Interviewer: The surface our nanobody covers, on a DUF721 domain-containing protein from unclassified Acidobacteriota, is mostly helical and includes a loop near the N-terminus.

The target sequence is: MVPIQHFAGSVLAELVRRQPASKERTSFAWSLAVGPALARVTTVELDQGVLAVRAKDRRWIPEIERARDVVLQKMQQLLGRDEVKKIKTRH

The starting nanobody is: EVQLVESGGGLVKPGGSLRLSCAASGFTFSDYIMAWFRQAPGKEREFVSAISSEGSALYADSVKGRFTISRDNAKNSLYLQMNSLRAEDTAVYYCAAMKRVFGDIYNTGADVWGQGTLVTVSS

Computed backbone of the complex, before any changes:
Amino acid sequence: MVPIQHFAGSVLAELVRRQPASKERTSFAWSLAVGPALARVTTVELDQGVLAVRAKDRRWIPEIERARDVVLQKMQQLLGRDEVKKIKTRH
Amino acid sequence: EVQLVESGGGLVKPGGSLRLSCAASGFTFSDYIMAWFRQAPGKEREFVSAISSEGSALYADSVKGRFTISRDNAKNSLYLQMNSLRAEDTAVYYCAAMKRVFGDIYNTGADVWGQGTLVTVSS
Repeated sequence: MVPIQHFAGSVLAELVRRQPASKERTSFAWSLAVGPALARVTTVELDQGVLAVRAKDRRWIPEIERARDVVLQKMQQLLGRDEVKKIKTRH
Repeated sequence: EVQLVESGGGLVKPGGSLRLSCAASGFTFSDYIMAWFRQAPGKEREFVSAISSEGSALYADSVKGRFTISRDNAKNSLYLQMNSLRAEDTAVYYCAAMKRVFGDIYNTGADVWGQGTLVTVSS
């Protein structure tokens, strides 16, 4: 266990990485990657490298698609490059 | 002024329960990722649980299934329900807040900490 002296983004990213693979870990990583506004209106599941993103309303899909490459990079940083290969959106 | 104030600590027997509260002021609570940490005497501070702005939660393995983190954004409050308490849960528990700064998960704003609340689990 690494000593924790500050609650910083790097500490939080390490805490996420140490979690066993789970829906909760994926959901928390998603919240970090997209921020509170999109996280509140979406849910995610990760299966065999595909991050399936479900929007509560189809109007959010264009925003998710515009950010696709940046969000994918952030998810790969949090969970591992081999763990997330692509993002798929749906309503 | 930004402040976090913990409460709800006390003395409890093994197997008992306590609910910790953390009252936040001086910032927009709903924008923050909130966490509980603890520090037992002579040990390093350790992670207990974290909750994102929208309610996704993480737990340390040692508390998973026994502790539940929650938040009430309308009341600017963070909670930790602790059940099935054990002697090894004895520690000072700290509330902490971190704001995610502009999409960069490795460069965040200054963290905020409470002063802690003591939980003693003893026969």

How do they meet?

Designer: Everything said here about binding, structures and outcomes alike, is computed rather than measured. The nanobody's CDR loops and framework cover the target's Phe7, Leu12, Phe28 and Leu32. Numbering runs sequentially along each chain, not by an antibody scheme. Every swap alters the binder, and each step is compared with the parent, the best design so far.

Interviewer: Binder Ser56, in CDR2, lies against the target's Ser27 and Phe28. What does Ser56→Leu do?

Designer: The variant is expected to be a much weaker binder. Leucine keeps both neighbors, but elsewhere some packing on target Phe7 and a hydrogen bond to target Leu32 disappear. The extra bulk may unseat the nanobody.

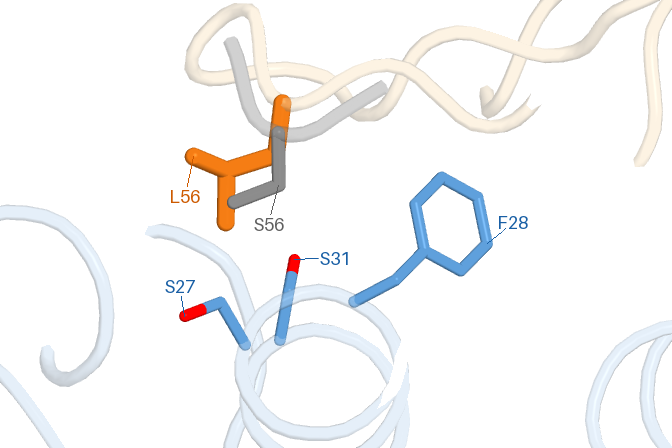
Ser56→Leu, with the old side chain gray, the new one orange, and target Ser27, Phe28 and Ser31 blue. Dashes in these pictures mark polar contacts in a single prediction; a bond that most other predictions lack is treated as absent in the text.

Interviewer: What about Leu58→Val with Asp111→Asn? The CDR2 leucine touches target Val16, Gln19 and Phe28, while the CDR3 aspartate hydrogen-bonds to target His6 and the Phe7 backbone.

Designer: Together they are computed to be strongly unfavorable. Valine no longer reaches Val16, and asparagine holds no lasting contact. Shorter reach may matter, but either swap could be responsible.

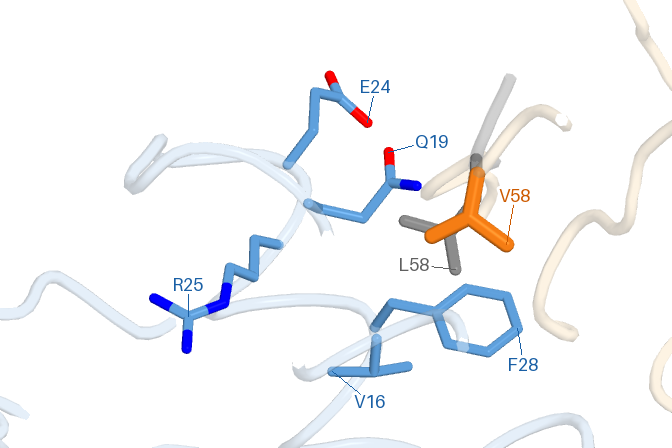
Leu58→Val beside target Val16, Gln19 and Phe28.

Interviewer: Binder Ser52 rests on target Phe28, and Ala97 in CDR3 grazes target Phe7. How do Ser52→Val and Ala97→Leu fare?

Designer: A much weaker binder is expected. The complex cannot be modelled reliably, so crowding by the larger side chains is only a guess.

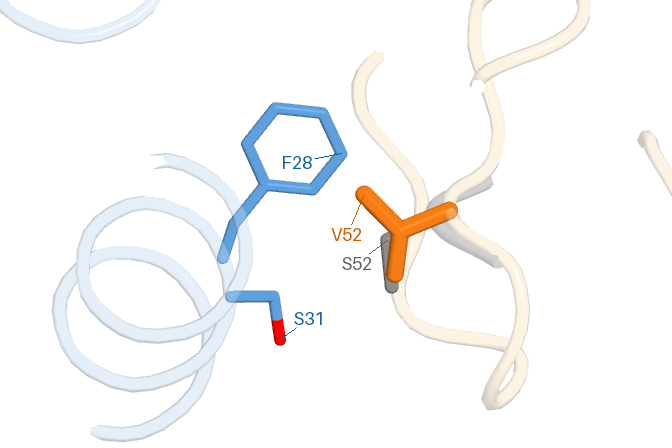
Ser52→Val beside target Phe28 and Ser31.

Interviewer: Take Arg100→Met with Tyr106→Asp, both in CDR3. The arginine touches target Leu32 and bonds to its backbone; the tyrosine covers target Ser10 and Ala13.

Designer: This step is computed to be about neutral, so the parent stays. Methionine meets target Ser31, Gly35 and Pro36, while aspartate finds no stable partner. Gains and losses may cancel.

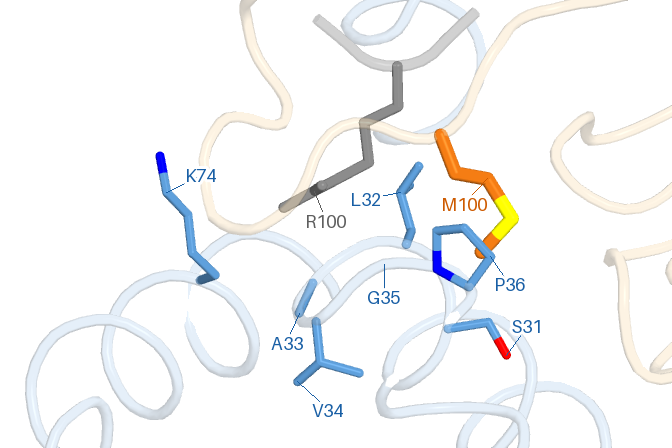
Arg100→Met near target Ser31, Leu32, Gly35 and Pro36.

Interviewer: And Ala35→Asp with Leu58→Ile? The CDR1 alanine sits on target Phe7, the leucine on target Val16, Gln19 and Phe28.

Designer: That pair is computed to be highly unfavorable, with no dependable placement on the target. Burying a charge against an aromatic ring is a plausible cause, though the isoleucine could contribute.

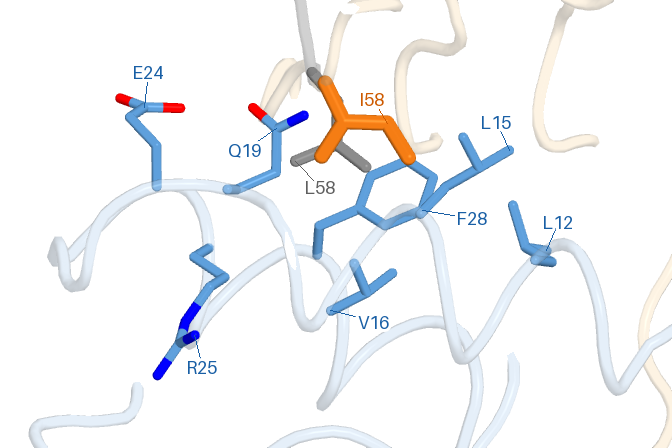
Leu58→Ile among target Leu15, Val16, Gln19 and Phe28.

Interviewer: What happens with Asp111→Ile alone, given the aspartate's hydrogen bonds to target His6 and Phe7?

Designer: It is expected to bind about as well, and isn't kept. Isoleucine settles against target Ala8 and Val11, and binder Gly109 gains a backbone bond to that alanine. The original bonds seem replaceable when other contacts compensate.

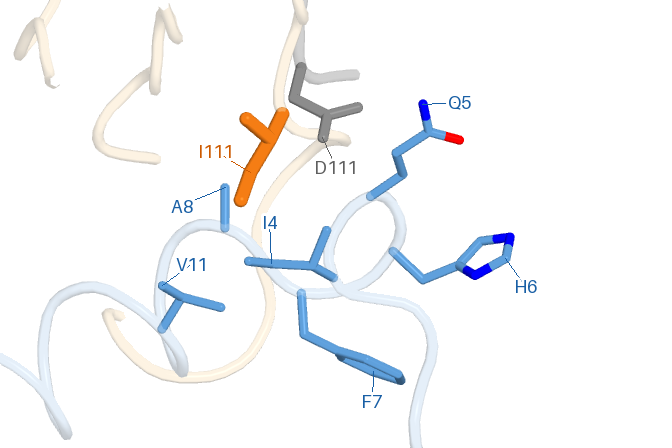
Asp111→Ile near target His6, Phe7, Ala8 and Val11.

Interviewer: Suppose Leu58→Val comes with Ile105→Asn. The leucine spans target Val16, Gln19 and Phe28; the CDR3 isoleucine leans on target Leu32 and Leu78.

Designer: This is expected to be a far weaker binder. The nanobody shifts, valine misses Val16, and asparagine makes no consistent contact. Losing hydrophobic packing in both places probably explains it.

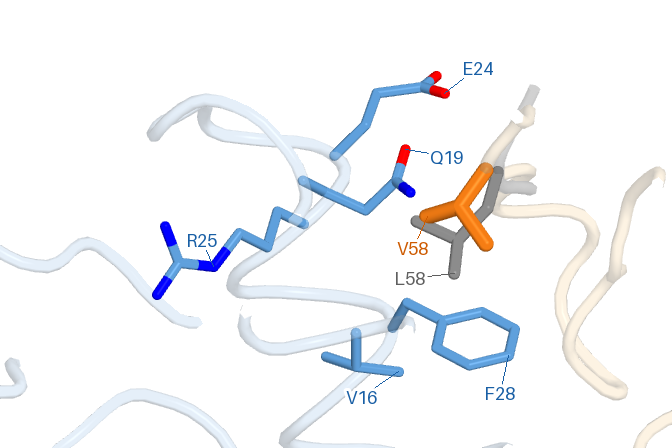
Leu58→Val with target Val16, Gln19, Arg25 and Phe28.

Interviewer: Consider Leu58→Glu, in that same patch, with Arg100→Tyr, where arginine meets target Leu32.

Designer: The combination is computed to be very unfavorable, and no trustworthy arrangement emerges. Glutamate probably suits the largely nonpolar patch poorly, but the tyrosine's own effect is unknown.

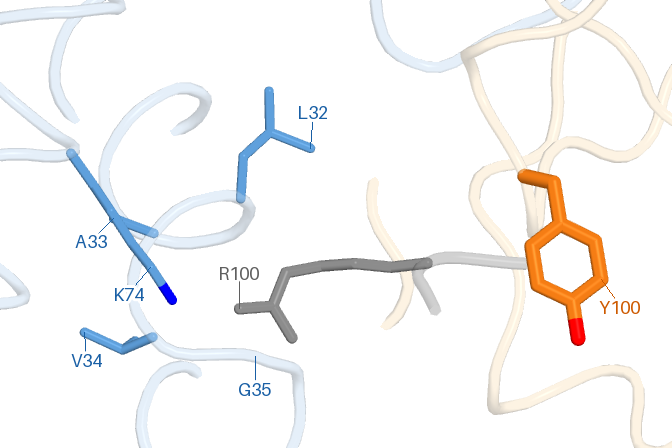
Arg100→Tyr overlaid on the parent's pose, near target Leu32, Ala33 and Lys74.

Interviewer: How about Ser52→Asn alone, where the CDR2 serine touches target Phe28?

Designer: The result is expected to be a weaker binder. Asparagine keeps Phe28 and hydrogen-bonds to target Ser27 and Ser31, but binder Tyr59 loses its backbone bond to target Gln19. Fitting a larger residue here may cost more than the new bonds return.

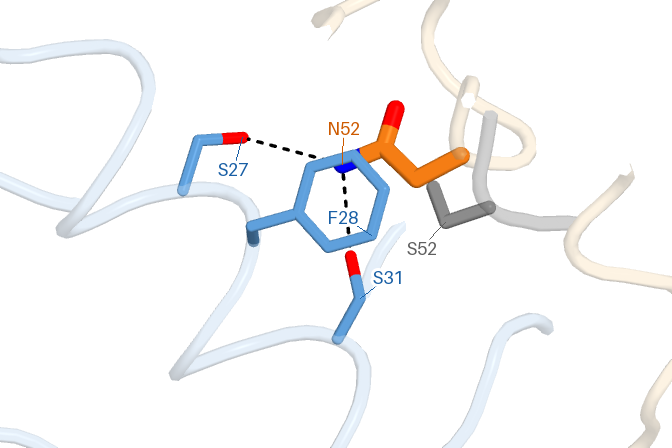
Ser52→Asn beside target Ser27, Phe28 and Ser31.

Interviewer: Next door are Ser53→Thr and Glu54→Asn. The serine just brushes target Pro36; the glutamate bonds to target Ser31 and lies along target Ala39 and Arg40. What follows?

Designer: They are computed to be favorable, and both enter the parent. Threonine sits against Pro36. Asparagine bonds to the side chain and backbone of target Ser27 while touching Ser31 and Ala39. Binder Ser52 and Ser56 also gain hydrogen bonds, to target Ser31 and Ser27 respectively. The polar network and added packing may both help.

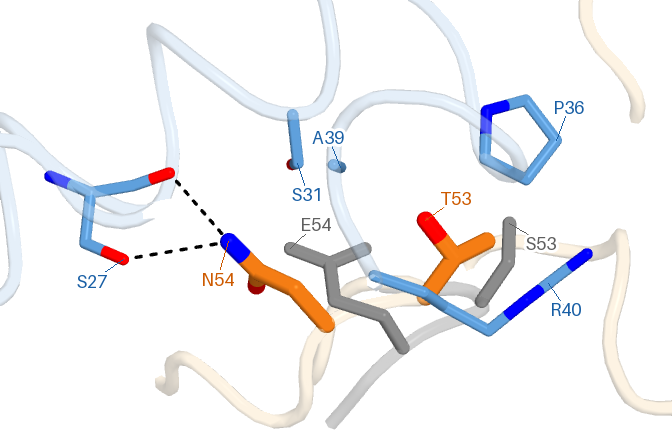
Ser53→Thr and Glu54→Asn with target Ser27, Ser31, Pro36 and Ala39.

Interviewer: From there, what of Asn54→Asp with Gly103→Pro? The asparagine bonds to target Ser27, and the CDR3 glycine skims target Lys74.

Designer: That gives what is expected to be a much weaker binder, with no reliable model of the complex. Aspartate lacks asparagine's side-chain hydrogen-bond donor, and proline restricts the loop; either might be responsible.

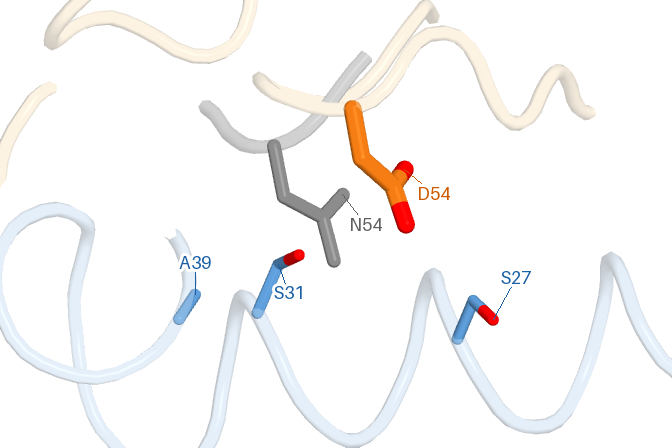
Asn54→Asp beside target Ser27, Ser31 and Ala39.

Interviewer: Ala96, at the base of CDR3, contacts target Phe7. What does Ala96→Val do?

Designer: It is computed to be unfavorable. Valine only grazes target Ala8, and binder Ala35 and Met98 also lose Phe7. The ring appears to need the room that alanine leaves.

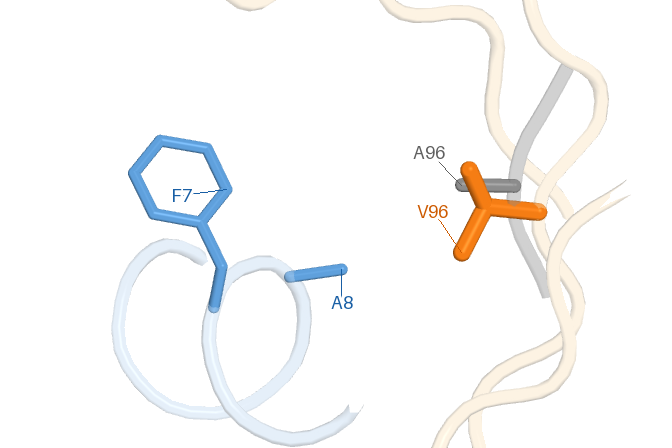
Ala96→Val beside target Phe7 and Ala8.

Interviewer: And Ala57→Ser with Gly103→Asp? The CDR2 alanine bonds through its backbone to target Glu24, while the glycine hardly reaches target Lys74.

Designer: This variant is expected to be a stronger binder and becomes the parent. Serine keeps the same backbone bond, and aspartate has no persistent partner, so the contacts don't explain the gain.

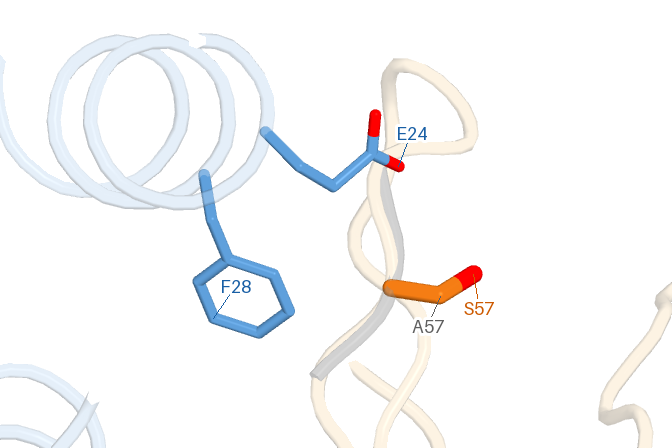
Ala57→Ser near target Glu24 and Phe28.

Interviewer: What about Ser52→Phe with Leu58→Met? The serine now touches target Phe28 and bonds to target Ser31; the leucine meets target Leu15, Val16, Gln19 and Phe28.

Designer: The step is computed to be strongly unfavorable, leaving the nanobody's position uncertain. A ring may not fit where serine sits, consistent with the other enlargements there, though methionine's share is unknown.

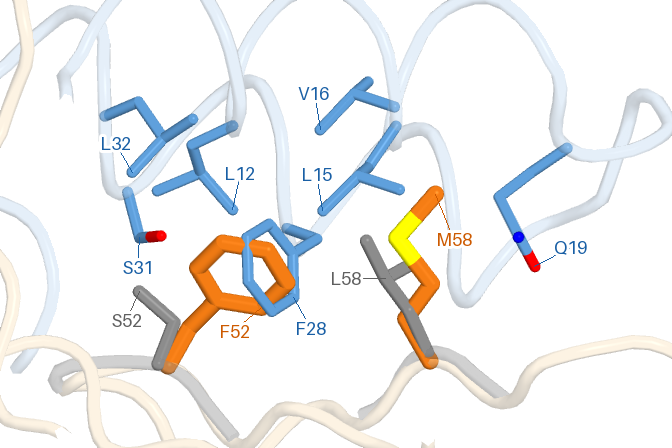
Ser52→Phe and Leu58→Met overlaid on the parent's pose, near target Val16, Gln19, Phe28 and Ser31.

Interviewer: Binder Asp31, in CDR1, touches target Pro36 and forms a salt bridge with target Arg40. Binder Ser56 bonds to target Ser27 and rests on target Phe28. How do Asp31→Asn and Ser56→Asp fare?

Designer: A far weaker binder is expected. The salt bridge becomes a hydrogen bond, the new aspartate sits near target Glu24, and binder Ser52 and Asn54 lose their bonds to the target's serines. Charge repulsion and a disrupted network are likely contributors.

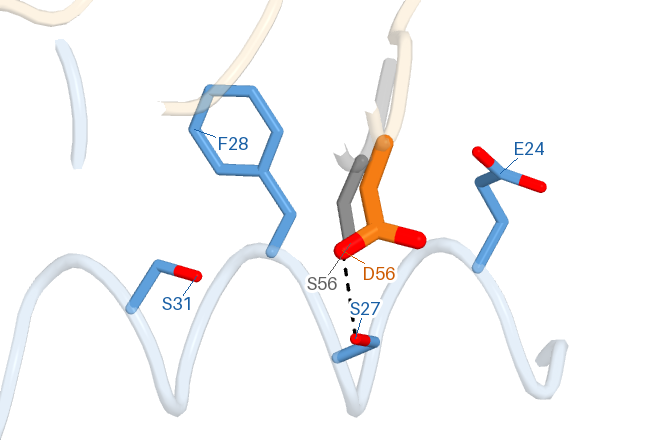
Ser56→Asp with target Glu24, Ser27 and Phe28.

Interviewer: In this parent, binder Arg100 only brushes target Gly9. What comes of Arg100→Phe?

Designer: The swap is computed to be favorable and is kept. The ring nestles against target Gly9, Leu12 and Leu32, a nonpolar patch that probably suits it better than a charge. Binder Phe102 also reaches target Gln77, and binder Ile105 gains a backbone bond with target Ser10.

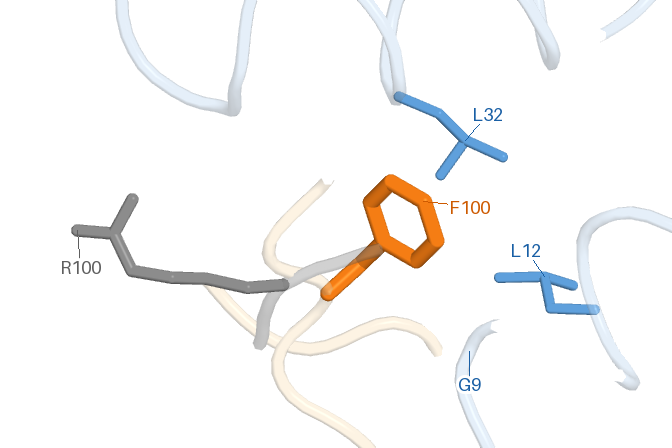
Arg100→Phe among target Gly9, Leu12 and Leu32.

Interviewer: Which design ranks best overall?

Designer: The one carrying Ser53→Thr, Glu54→Asn, Ala57→Ser, Arg100→Phe and Gly103→Asp, which is expected to be a much stronger binder than the start.

Its sequence is: EVQLVESGGGLVKPGGSLRLSCAASGFTFSDYIMAWFRQAPGKEREFVSAISTNGSSLYADSVKGRFTISRDNAKNSLYLQMNSLRAEDTAVYYCAAMKFVFDDIYNTGADVWGQGTLVTVSS

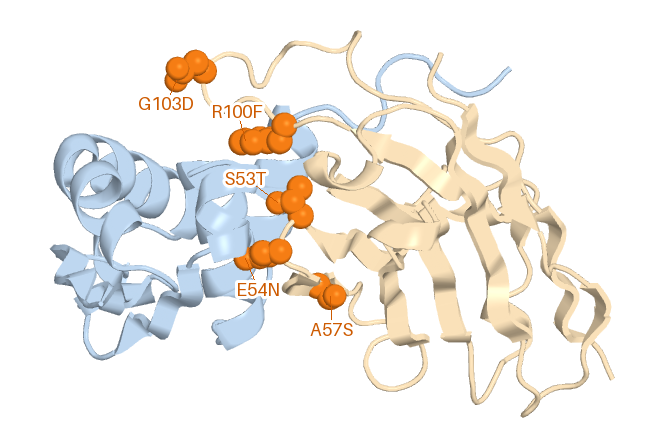
The whole final complex, target pale blue and binder pale orange, with side chains that differ from the start as orange spheres.

Interviewer: So what does this target want from a binder?

Designer: The predictions favor close hydrophobic packing beside compact polar residues. Target Phe7 is held by binder Ala35, Phe37, Ala96, Met98 and Trp113, with alanine preferred over valine at 96. Target Leu12 and Leu32 suit phenylalanine at binder position 100. Leucine is the safest choice at 58, against target Val16 and Phe28, although its replacements always come with another swap.

In CDR2, they favor small serines at 52 and 56, plus the Thr53 and Asn54 pair, which together engage target Ser27, Ser31 and Pro36. They argue against bulk at 52 or 56. Less certainly, since the evidence comes from paired swaps, they also argue against acidic side chains at 35, 54, 56 or 58, where the target offers nonpolar surface, a hydrogen-bond network or a negative charge of its own.